# Reshaping a nanobody against a Methylosinus blue copper protein

An aspartate heads a run of four acidic residues on a blue (type 1) copper domain-containing protein from Methylosinus. That run, with a nearby histidine, a valine and two prolines, lies at the site addressed here by a 118-residue nanobody. Every structure and outcome below is a computational prediction, not a measurement.

The target sequence, which may be one domain of the protein: MRRRVFFWASLLAMSLSLGPGLAAEVRIENFAFAPVHITVRAGDTVVFVNHDQAPHSIIGAMGKEEIFHSPEHVDEDESFDVTLTRPGEVAFRCGLHSHMSGTITVVP

The starting nanobody: QVQLVESGGGLVRPGGSLRLSCAASGSTISGYSMGWYRQAPGKQRELVARILKKGYTIYADSVKGRFTISRDNAKNAVYLQMNSLKPEDTAVYYCNARRLRGELLEYWGQGTQVTVSS

A model of the two together, with the target as the first chain:
Amino acid sequence: MRRRVFFWASLLAMSLSLGPGLAAEVRIENFAFAPVHITVRAGDTVVFVNHDQAPHSIIGAMGKEEIFHSPEHVDEDESFDVTLTRPGEVAFRCGLHSHMSGTITVVP
Amino acid sequence: QVQLVESGGGLVRPGGSLRLSCAASGSTISGYSMGWYRQAPGKQRELVARILKKGYTIYADSVKGRFTISRDNAKNAVYLQMNSLKPEDTAVYYCNARRLRGELLEYWGQGTQVTVSS
Repeated sequence: MRRRVFFWASLLAMSLSLGPGLAAEVRIENFAFAPVHITVRAGDTVVFVNHDQAPHSIIGAMGKEEIFHSPEHVDEDESFDVTLTRPGEVAFRCGLHSHMSGTITVVP
Repeated sequence: QVQLVESGGGLVRPGGSLRLSCAASGSTISGYSMGWYRQAPGKQRELVARILKKGYTIYADSVKGRFTISRDNAKNAVYLQMNSLKPEDTAVYYCNARRLRGELLEYWGQGTQVTVSS
């Protein structure tokens, strides 16, 4: 009888349990978010980094529900991280400068 | 841990000047954004001025042109020069230090009373 070779097709399933999500960056520069639109997967982290001398804040909502709120001041070279677990569209804005906004699409 | 101690408050007549000082200890202020806030009786605490770690300054509209914030990292101190004082400037003035480093680190002084009255 020859030896049987079995391959496990589910080897990555063990690595999918509670591992950290990916990170995506949104820059704040020249009183604007860049990019203004991003797509991430549920469980990913979005990192907002302030490159302006002026402080900014970041406030995100799904429809009328506020889902994150940074400190009032994210100063130059500081960052604010948010992990997004619910699929859907997040509208975000600066609370200090009302013309600054963008969106995050969160896919399953 | 940062400790902040304000001084230089007092009673002054309208049109007068005061210089507030904030002495920091426990850590250097060089990595912090520093600020002065004030609270009058029956009102919410409000921003007066901020000076960021690289020297960028922010002023409330009500104090622009009259107040000047400065920092001296070598002396571990922050100052508020208050000129052309008005009765509306009467409040307790608080020194603030903050930085966002994974979490918000924020420290407040105990406050110093400024009273502008004839």

Residues are numbered sequentially along each chain, not by an antibody scheme.

In the starting model, the binder's Ser33 (CDR1), Arg50 and Leu52 (CDR2) surround that aspartate, the target's Asp75. The binder's Arg50 and Arg98 (CDR3) hydrogen-bond to the target's His73, while Lys54 pairs with the target's Glu76 and Asp77. The binder's Tyr56 and Ile58 cover target residues 53 to 55. From CDR3, Leu100 rests on the target's Pro71, Val74 and Glu78, and Leu104 also meets Pro71.

Each step changes the binder and is compared with the incumbent, the best design so far.

## Step 1: Leu105Ile

Leu105Ile is predicted to be helpful and gives a new incumbent. Neither side chain keeps a lasting hold on the target from this CDR3 position, although the binder's Arg98 now leans against the target's His73. The branched isoleucine may act indirectly, by adjusting the loop.

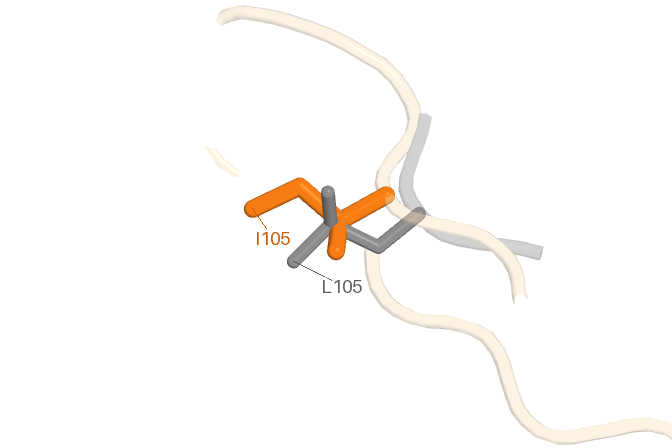
Leu105Ile, with no target residue near enough to draw; close-ups show the old side chain in gray, the new one in orange and target residues in blue. The close-ups each come from a single predicted structure, whose polar contacts are dashed; some don't hold up in repeat predictions, and the text doesn't count them.

## Step 2: Lys54Asn

This CDR2 change is predicted to be harmful, so lysine stays. Its salt bridges to the target's Glu76 and Asp77 give way to hydrogen bonds with Glu76 and the backbone of the target's Gln53. The binder's Arg98 also loses its new packing. A short, neutral amide is probably a poorer partner for two carboxylates.

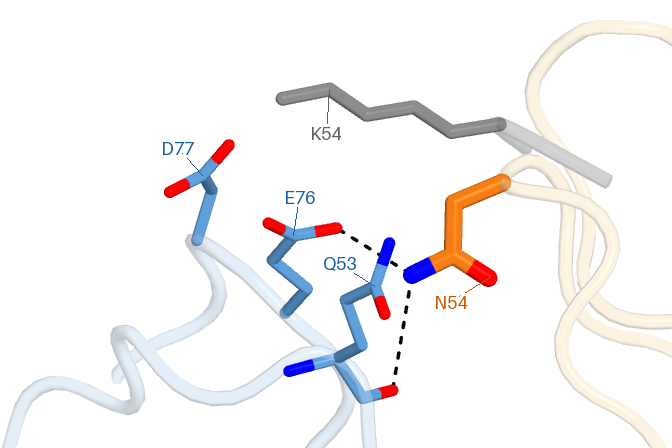
Lys54Asn with the target's Gln53, Glu76 and Asp77.

## Step 3: Leu52Lys

Leu52Lys is predicted to be very harmful and is dropped. Lysine lies against the target's Asp75, as leucine did, and adds a salt bridge, while CDR3 gains hydrogen bonds to the target's Ser79. However, the binder's Ser33 and Arg50 both lose their bonds to Asp75, and Arg50 no longer stacks against the target's His73. The long newcomer seems to displace better-placed partners.

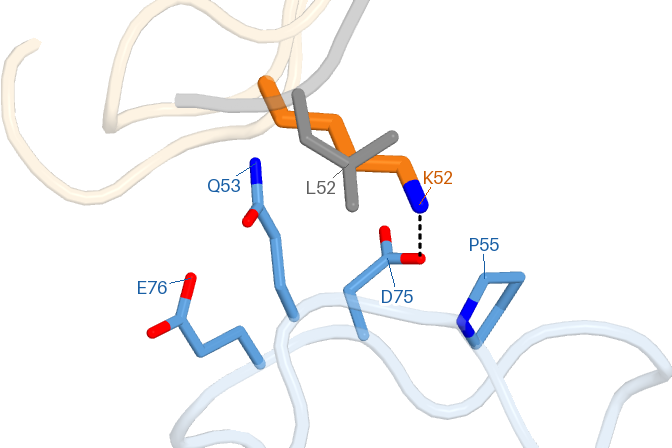
Leu52Lys with the target's Gln53, Pro55, Asp75 and Glu76.

## Step 4: Ser33Asp, Tyr56Asp and Leu100Phe

Together these changes are predicted to be very harmful, and none is kept. No reliable binding arrangement emerges, so their new contacts are unknown. Two added carboxylates could be repelled by the acidic site, especially at binder position 33, which faced the target's Asp75. Phenylalanine may also fit poorly in Leu100's place.

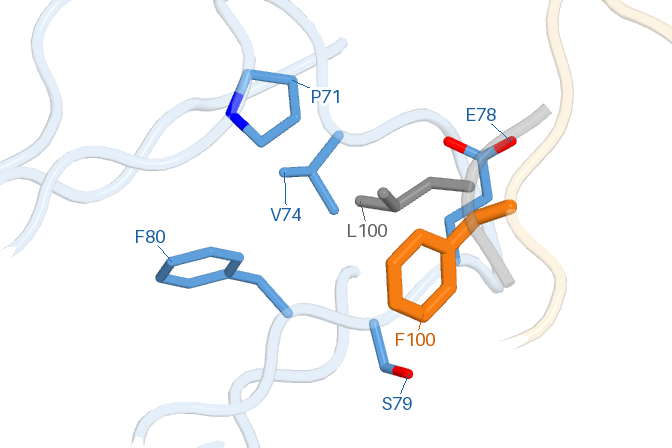
Leu100Phe, laid onto the earlier design's pose, with the target's Pro71, Val74, Glu78, Ser79 and Phe80.

## Step 5: Ser33Ala, Leu52Ala and Lys53Arg

The trio is predicted to be helpful, and all three enter the incumbent. The binder settles into a different position, with both alanines only grazing the target's Asp75, so a hydrogen bond and a packing contact are given up. In CDR2, Arg53 brushes the target's Glu76 and Asp77, where lysine brushed only Glu76. Smaller neighbours may leave Arg50 more room at Asp75, but no single change can be credited.

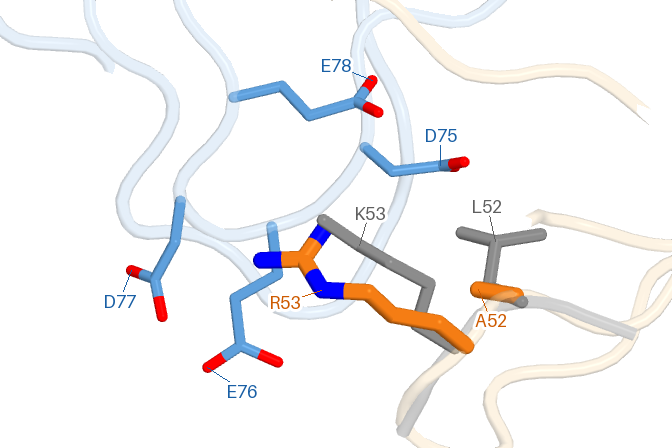
Leu52Ala and Lys53Arg, with the old binder laid onto the new pose, near the target's Asp75, Glu76, Asp77 and Glu78.

## Step 6: Arg53His, Arg99His and Gly102Ala

This combination is predicted to be very harmful and is discarded. The binder's His53 gains a hydrogen bond and packing with the target's Asp77. In CDR3, His99 skims the target's Glu78 as arginine did, and position 102 stays free. The binder moves and picks up some contacts, but Leu100 leaves the target's Pro71 and Val74, and Tyr56 leaves the target's Pro55. Losing these nonpolar contacts, along with two positive charges, plausibly outweighs the gains.

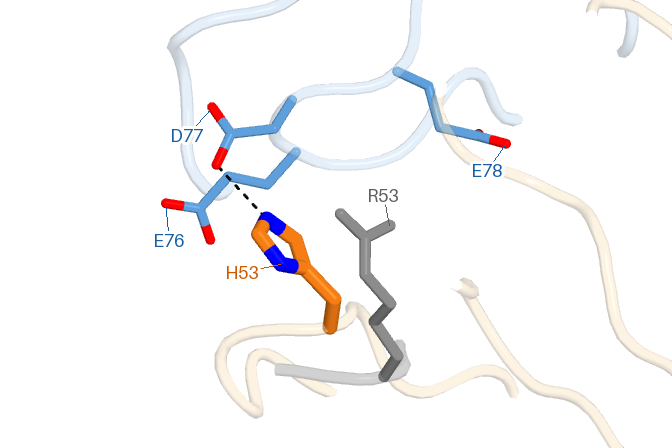
Arg53His with the target's Glu76, Asp77 and Glu78.

## Step 7: Arg50Ser

On its own, Arg50Ser is predicted to be very harmful, and arginine is retained. It lay against the target's His73 and formed a salt bridge with Asp75. Serine hardly reaches His73, and the binder repositions. Both length and positive charge appear to matter here.

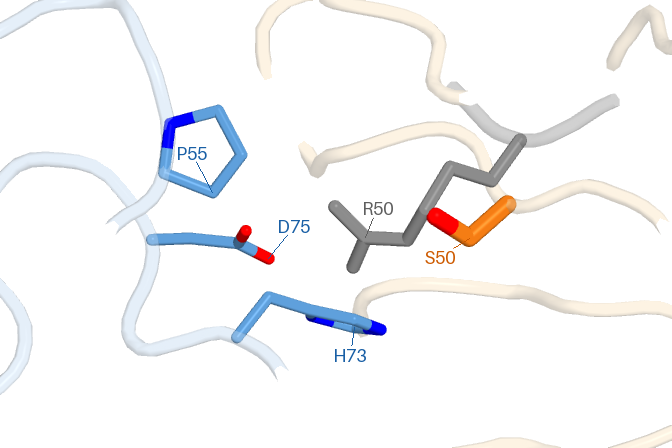
Arg50Ser with the target's Pro55, His73 and Asp75.

## Step 8: Arg50Glu, Ile58Gly and Gly102Thr

These changes are predicted to be very harmful as a group, leaving the incumbent in place. The model cannot place this variant with confidence. Glutamate would put a negative charge opposite the target's Asp75, and glycine removes the side chain that covered the target's Pro55. Either could contribute, and the threonine's part is unknown.

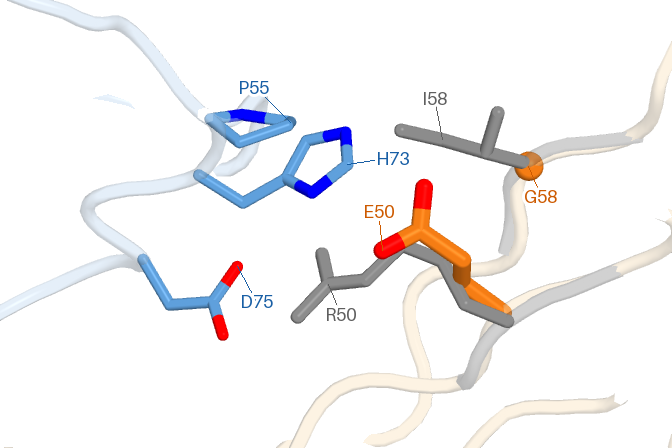
Arg50Glu and Ile58Gly, laid onto the earlier design's pose, with the target's Pro55, His73 and Asp75.

## Step 9: Gly102Asp

Gly102Asp is predicted to be harmless, but brings no gain and is not adopted. Neither residue engages the target steadily, which may be why a negative charge is tolerated. Elsewhere, the binder's Arg53 gains a hydrogen bond to the backbone of the target's Glu76, while Lys54 stops resting against that glutamate.

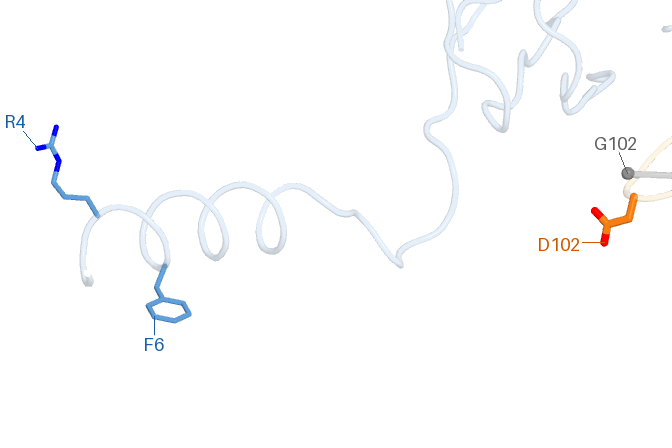
Gly102Asp with the target's Arg4 and Phe6.

## Step 10: Ala52Tyr

Tyrosine here is predicted to be very harmful, so alanine remains. Alanine only grazed the target's Asp75, and with the aromatic ring no trustworthy complex is modelled. Taken with the lysine in step 3, this suggests little room for long or bulky side chains at binder position 52.

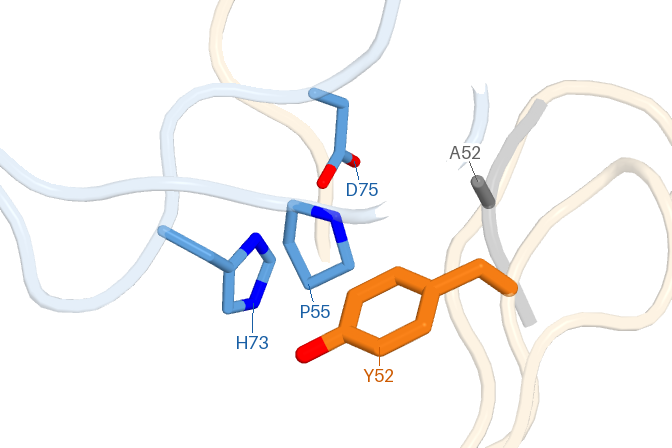
Ala52Tyr with the target's Pro55, His73 and Asp75.

## Step 11: Arg98Ser

Arg98Ser is predicted to be helpful and joins the incumbent. Arginine hydrogen-bonded to the backbone of the target's His73, whereas serine makes no lasting contact. As the binder readjusts, Arg53 bonds to the backbone of the target's Glu76 and Lys54 loses its packing there. The same exchange brought no benefit in step 9, so the contacts do not explain this gain.

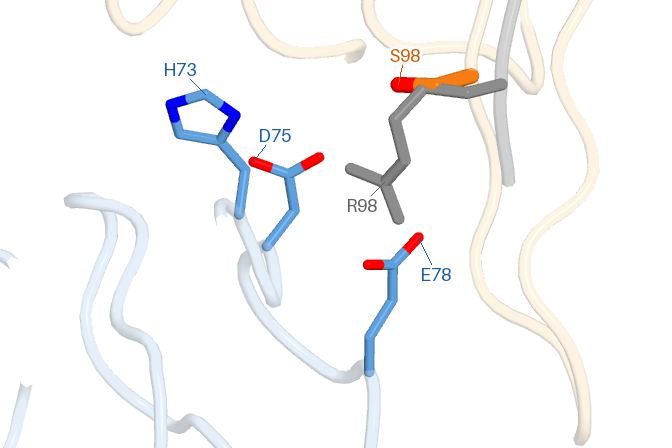
Arg98Ser with the target's His73, Asp75 and Glu78.

## Step 12: Arg53Lys

Returning to lysine is predicted to be harmless, and the incumbent keeps arginine. The hydrogen bond to the backbone of the target's Glu76 disappears with nothing in its place. That bond seems to contribute little, at least while the positive charge is preserved.

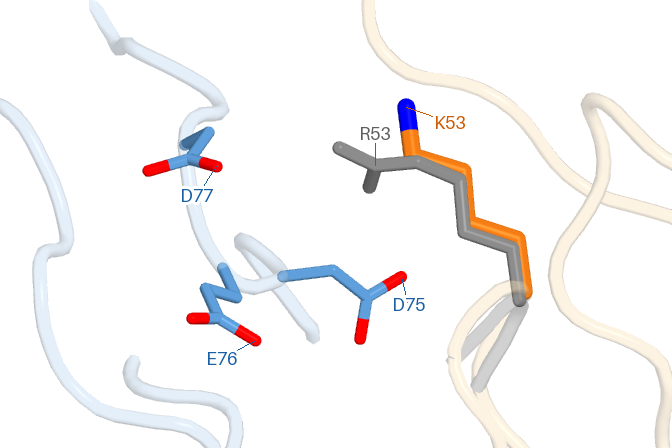
Arg53Lys with the target's Asp75, Glu76 and Asp77.

## Step 13: Tyr56Ser

This CDR2 change is predicted to be harmful and is set aside. Tyrosine spreads across the target's Gln53, Ala54 and Pro55, while serine offers just a hydrogen bond to the Gln53 backbone. A broad ring probably suits this surface better than a small polar group.

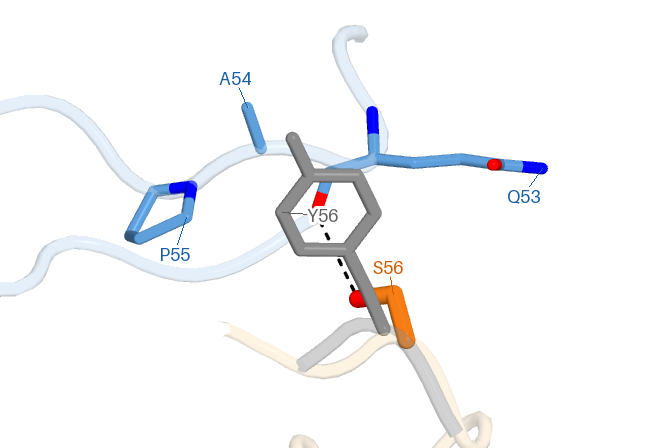
Tyr56Ser with the target's Gln53, Ala54 and Pro55.

## Step 14: Arg53Ile, Ile58Leu and Arg99Leu

The set is predicted to be very harmful, and the incumbent stands. The binder's Ile53 loses the backbone bond to the target's Glu76, Leu58 moves from the target's Pro55 to His73, and Leu99 only skims the target's Glu78, like arginine before it. Extra packing appears at the target's Asp75, Glu76 and Ser79. As in step 6, two positive charges and a Pro55 contact are lost together, and either loss might be responsible.

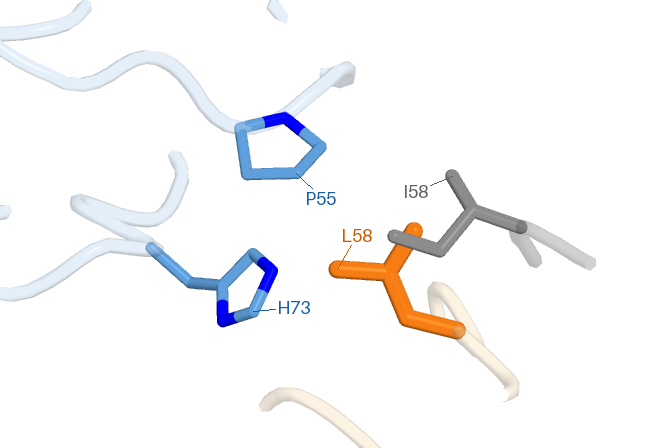
Ile58Leu with the target's Pro55 and His73.

## Step 15: Lys54Arg

Lys54Arg is predicted to be harmless, with no advantage that would displace lysine. In the incumbent, lysine pairs only with the target's Asp77, whereas arginine bridges to both Glu76 and Asp77. Read beside step 2, this suggests that having a positive charge matters more than adding another salt bridge.

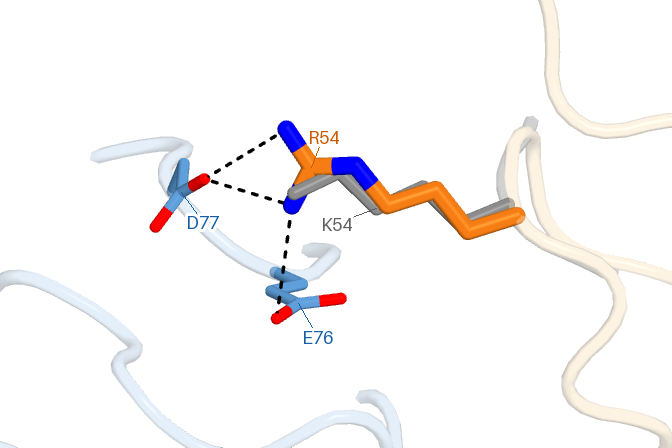
Lys54Arg with the target's Glu76 and Asp77.

## Step 16: Leu100Gln

Glutamine at this CDR3 position is predicted to be very harmful, so leucine stays. It preserves the contacts with the target's Pro71 and Glu78, including the backbone hydrogen bond to Glu78, but loses Val74. Since the two side chains are similar in size, the likely cause is a polar amide on a patch that prefers hydrocarbon.

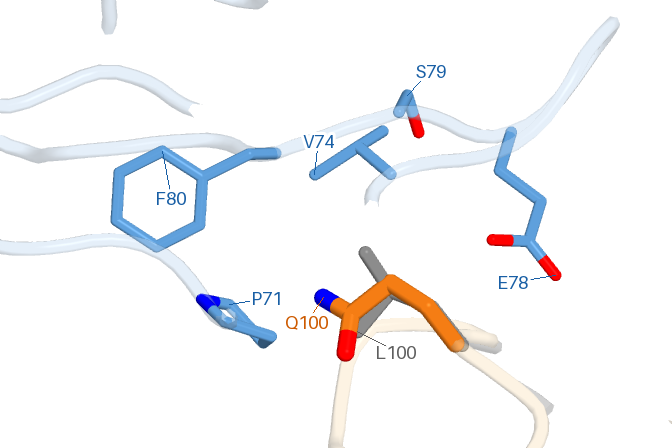
Leu100Gln with the target's Pro71, Val74, Glu78, Ser79 and Phe80.

## Step 17: Arg50Glu, Arg99Phe and Leu100Glu

Combined, these are predicted to be very harmful and are not carried forward. The binder's placement is too uncertain to read contacts from. Glutamates replace both the partner of the target's Asp75 and the leucine beside its Glu78, so repulsion is plausible. The phenylalanine cannot be judged separately.

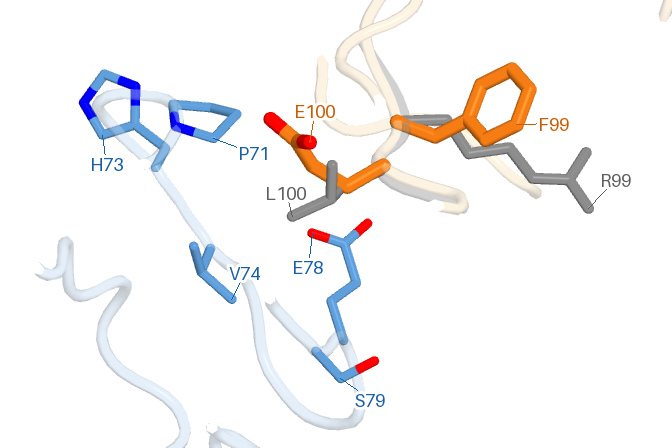
Leu100Glu and Arg99Phe, laid onto the earlier design's pose, with the target's Pro71, His73, Val74, Glu78 and Ser79.

## Step 18: Arg50His, Tyr56Trp and Leu100Arg

This variant is predicted to be very harmful and is also left behind. No dependable complex forms in the model. Histidine is shorter than arginine and mostly neutral, a poor match for the target's Asp75, while Arg100 would bring charge to the target's Pro71 and Val74. Whether tryptophan alone could replace the binder's Tyr56 remains open.

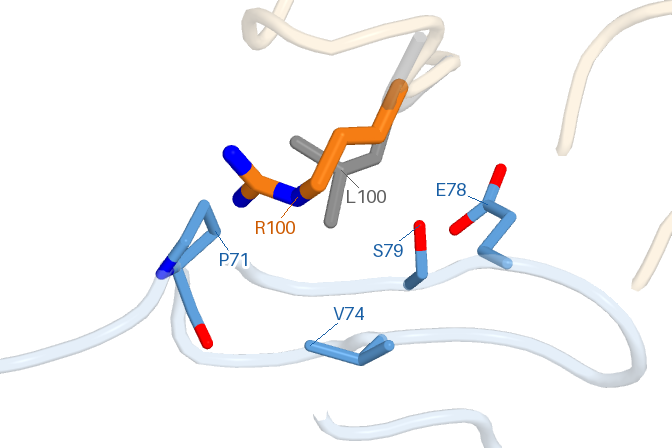
Leu100Arg, laid onto the earlier design's pose, with the target's Pro71, Val74, Glu78 and Ser79.

## Step 19: Tyr56Arg, Arg99Thr and Leu100Gly

The three changes are predicted to be very harmful, and the incumbent is unchanged. Again, the model finds no convincing placement. Removing both the ring over the target's Pro55 and the leucine over its Val74 probably strips away much of the nonpolar interface, though the individual effects cannot be separated.

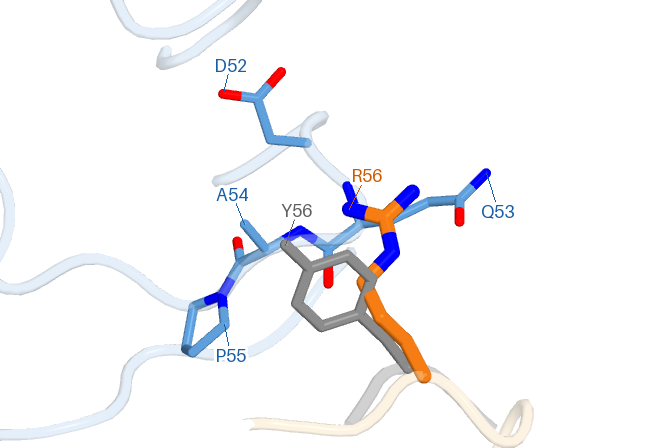
Tyr56Arg, laid onto the earlier design's pose, with the target's Asp52, Gln53, Ala54 and Pro55.

## The resulting design

The best design overall is the incumbent from step 11, carrying Ser33Ala, Leu52Ala, Lys53Arg, Arg98Ser and Leu105Ile. It is predicted to be far better than the starting nanobody, with a confidently modelled interface.

Its sequence: QVQLVESGGGLVRPGGSLRLSCAASGSTISGYAMGWYRQAPGKQRELVARIARKGYTIYADSVKGRFTISRDNAKNAVYLQMNSLKPEDTAVYYCNASRLRGELIEYWGQGTQVTVSS

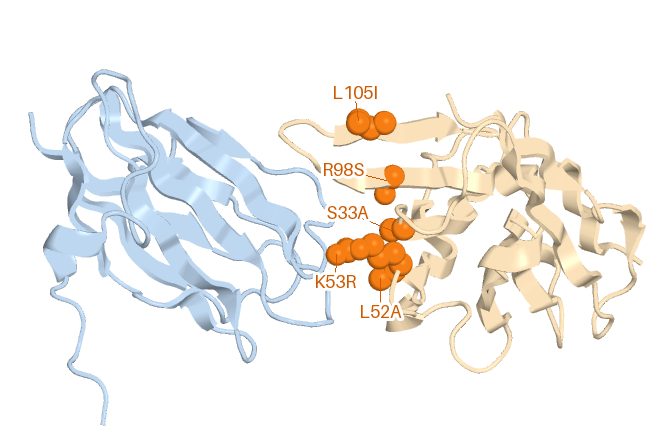
The whole final complex, with the target in pale blue, the binder in pale orange and the side chains that differ from the start as orange spheres.

## What this target wants from a binder

The predictions favor well-placed positive charges against the acidic run. The binder's Arg50 is central, meeting the target's His73 and Asp75, while either lysine or arginine serves at position 54, opposite the target's Asp77. Position 53 also accepts either.

They also favor nonpolar cover on both sides. The binder's Leu100 spans the target's Pro71, Val74 and Glu78, with Leu104 alongside on Pro71. The binder's Tyr56 covers the target's Gln53, Ala54 and Pro55, joined at Pro55 by Ile58, although that isoleucine is never changed alone.

Small residues are favored at binder position 98 and, on the evidence of a combined change, at 33 and 52. The predictions argue against lysine or tyrosine at 52, a polar replacement for Leu100, serine at 50 or 56, and asparagine at 54. Acidic residues facing the acidic run look unfavorable too, though they appear only in combinations. Above all, the models discourage adding a salt bridge or hydrogen bond at the expense of Arg50 or the nonpolar contacts.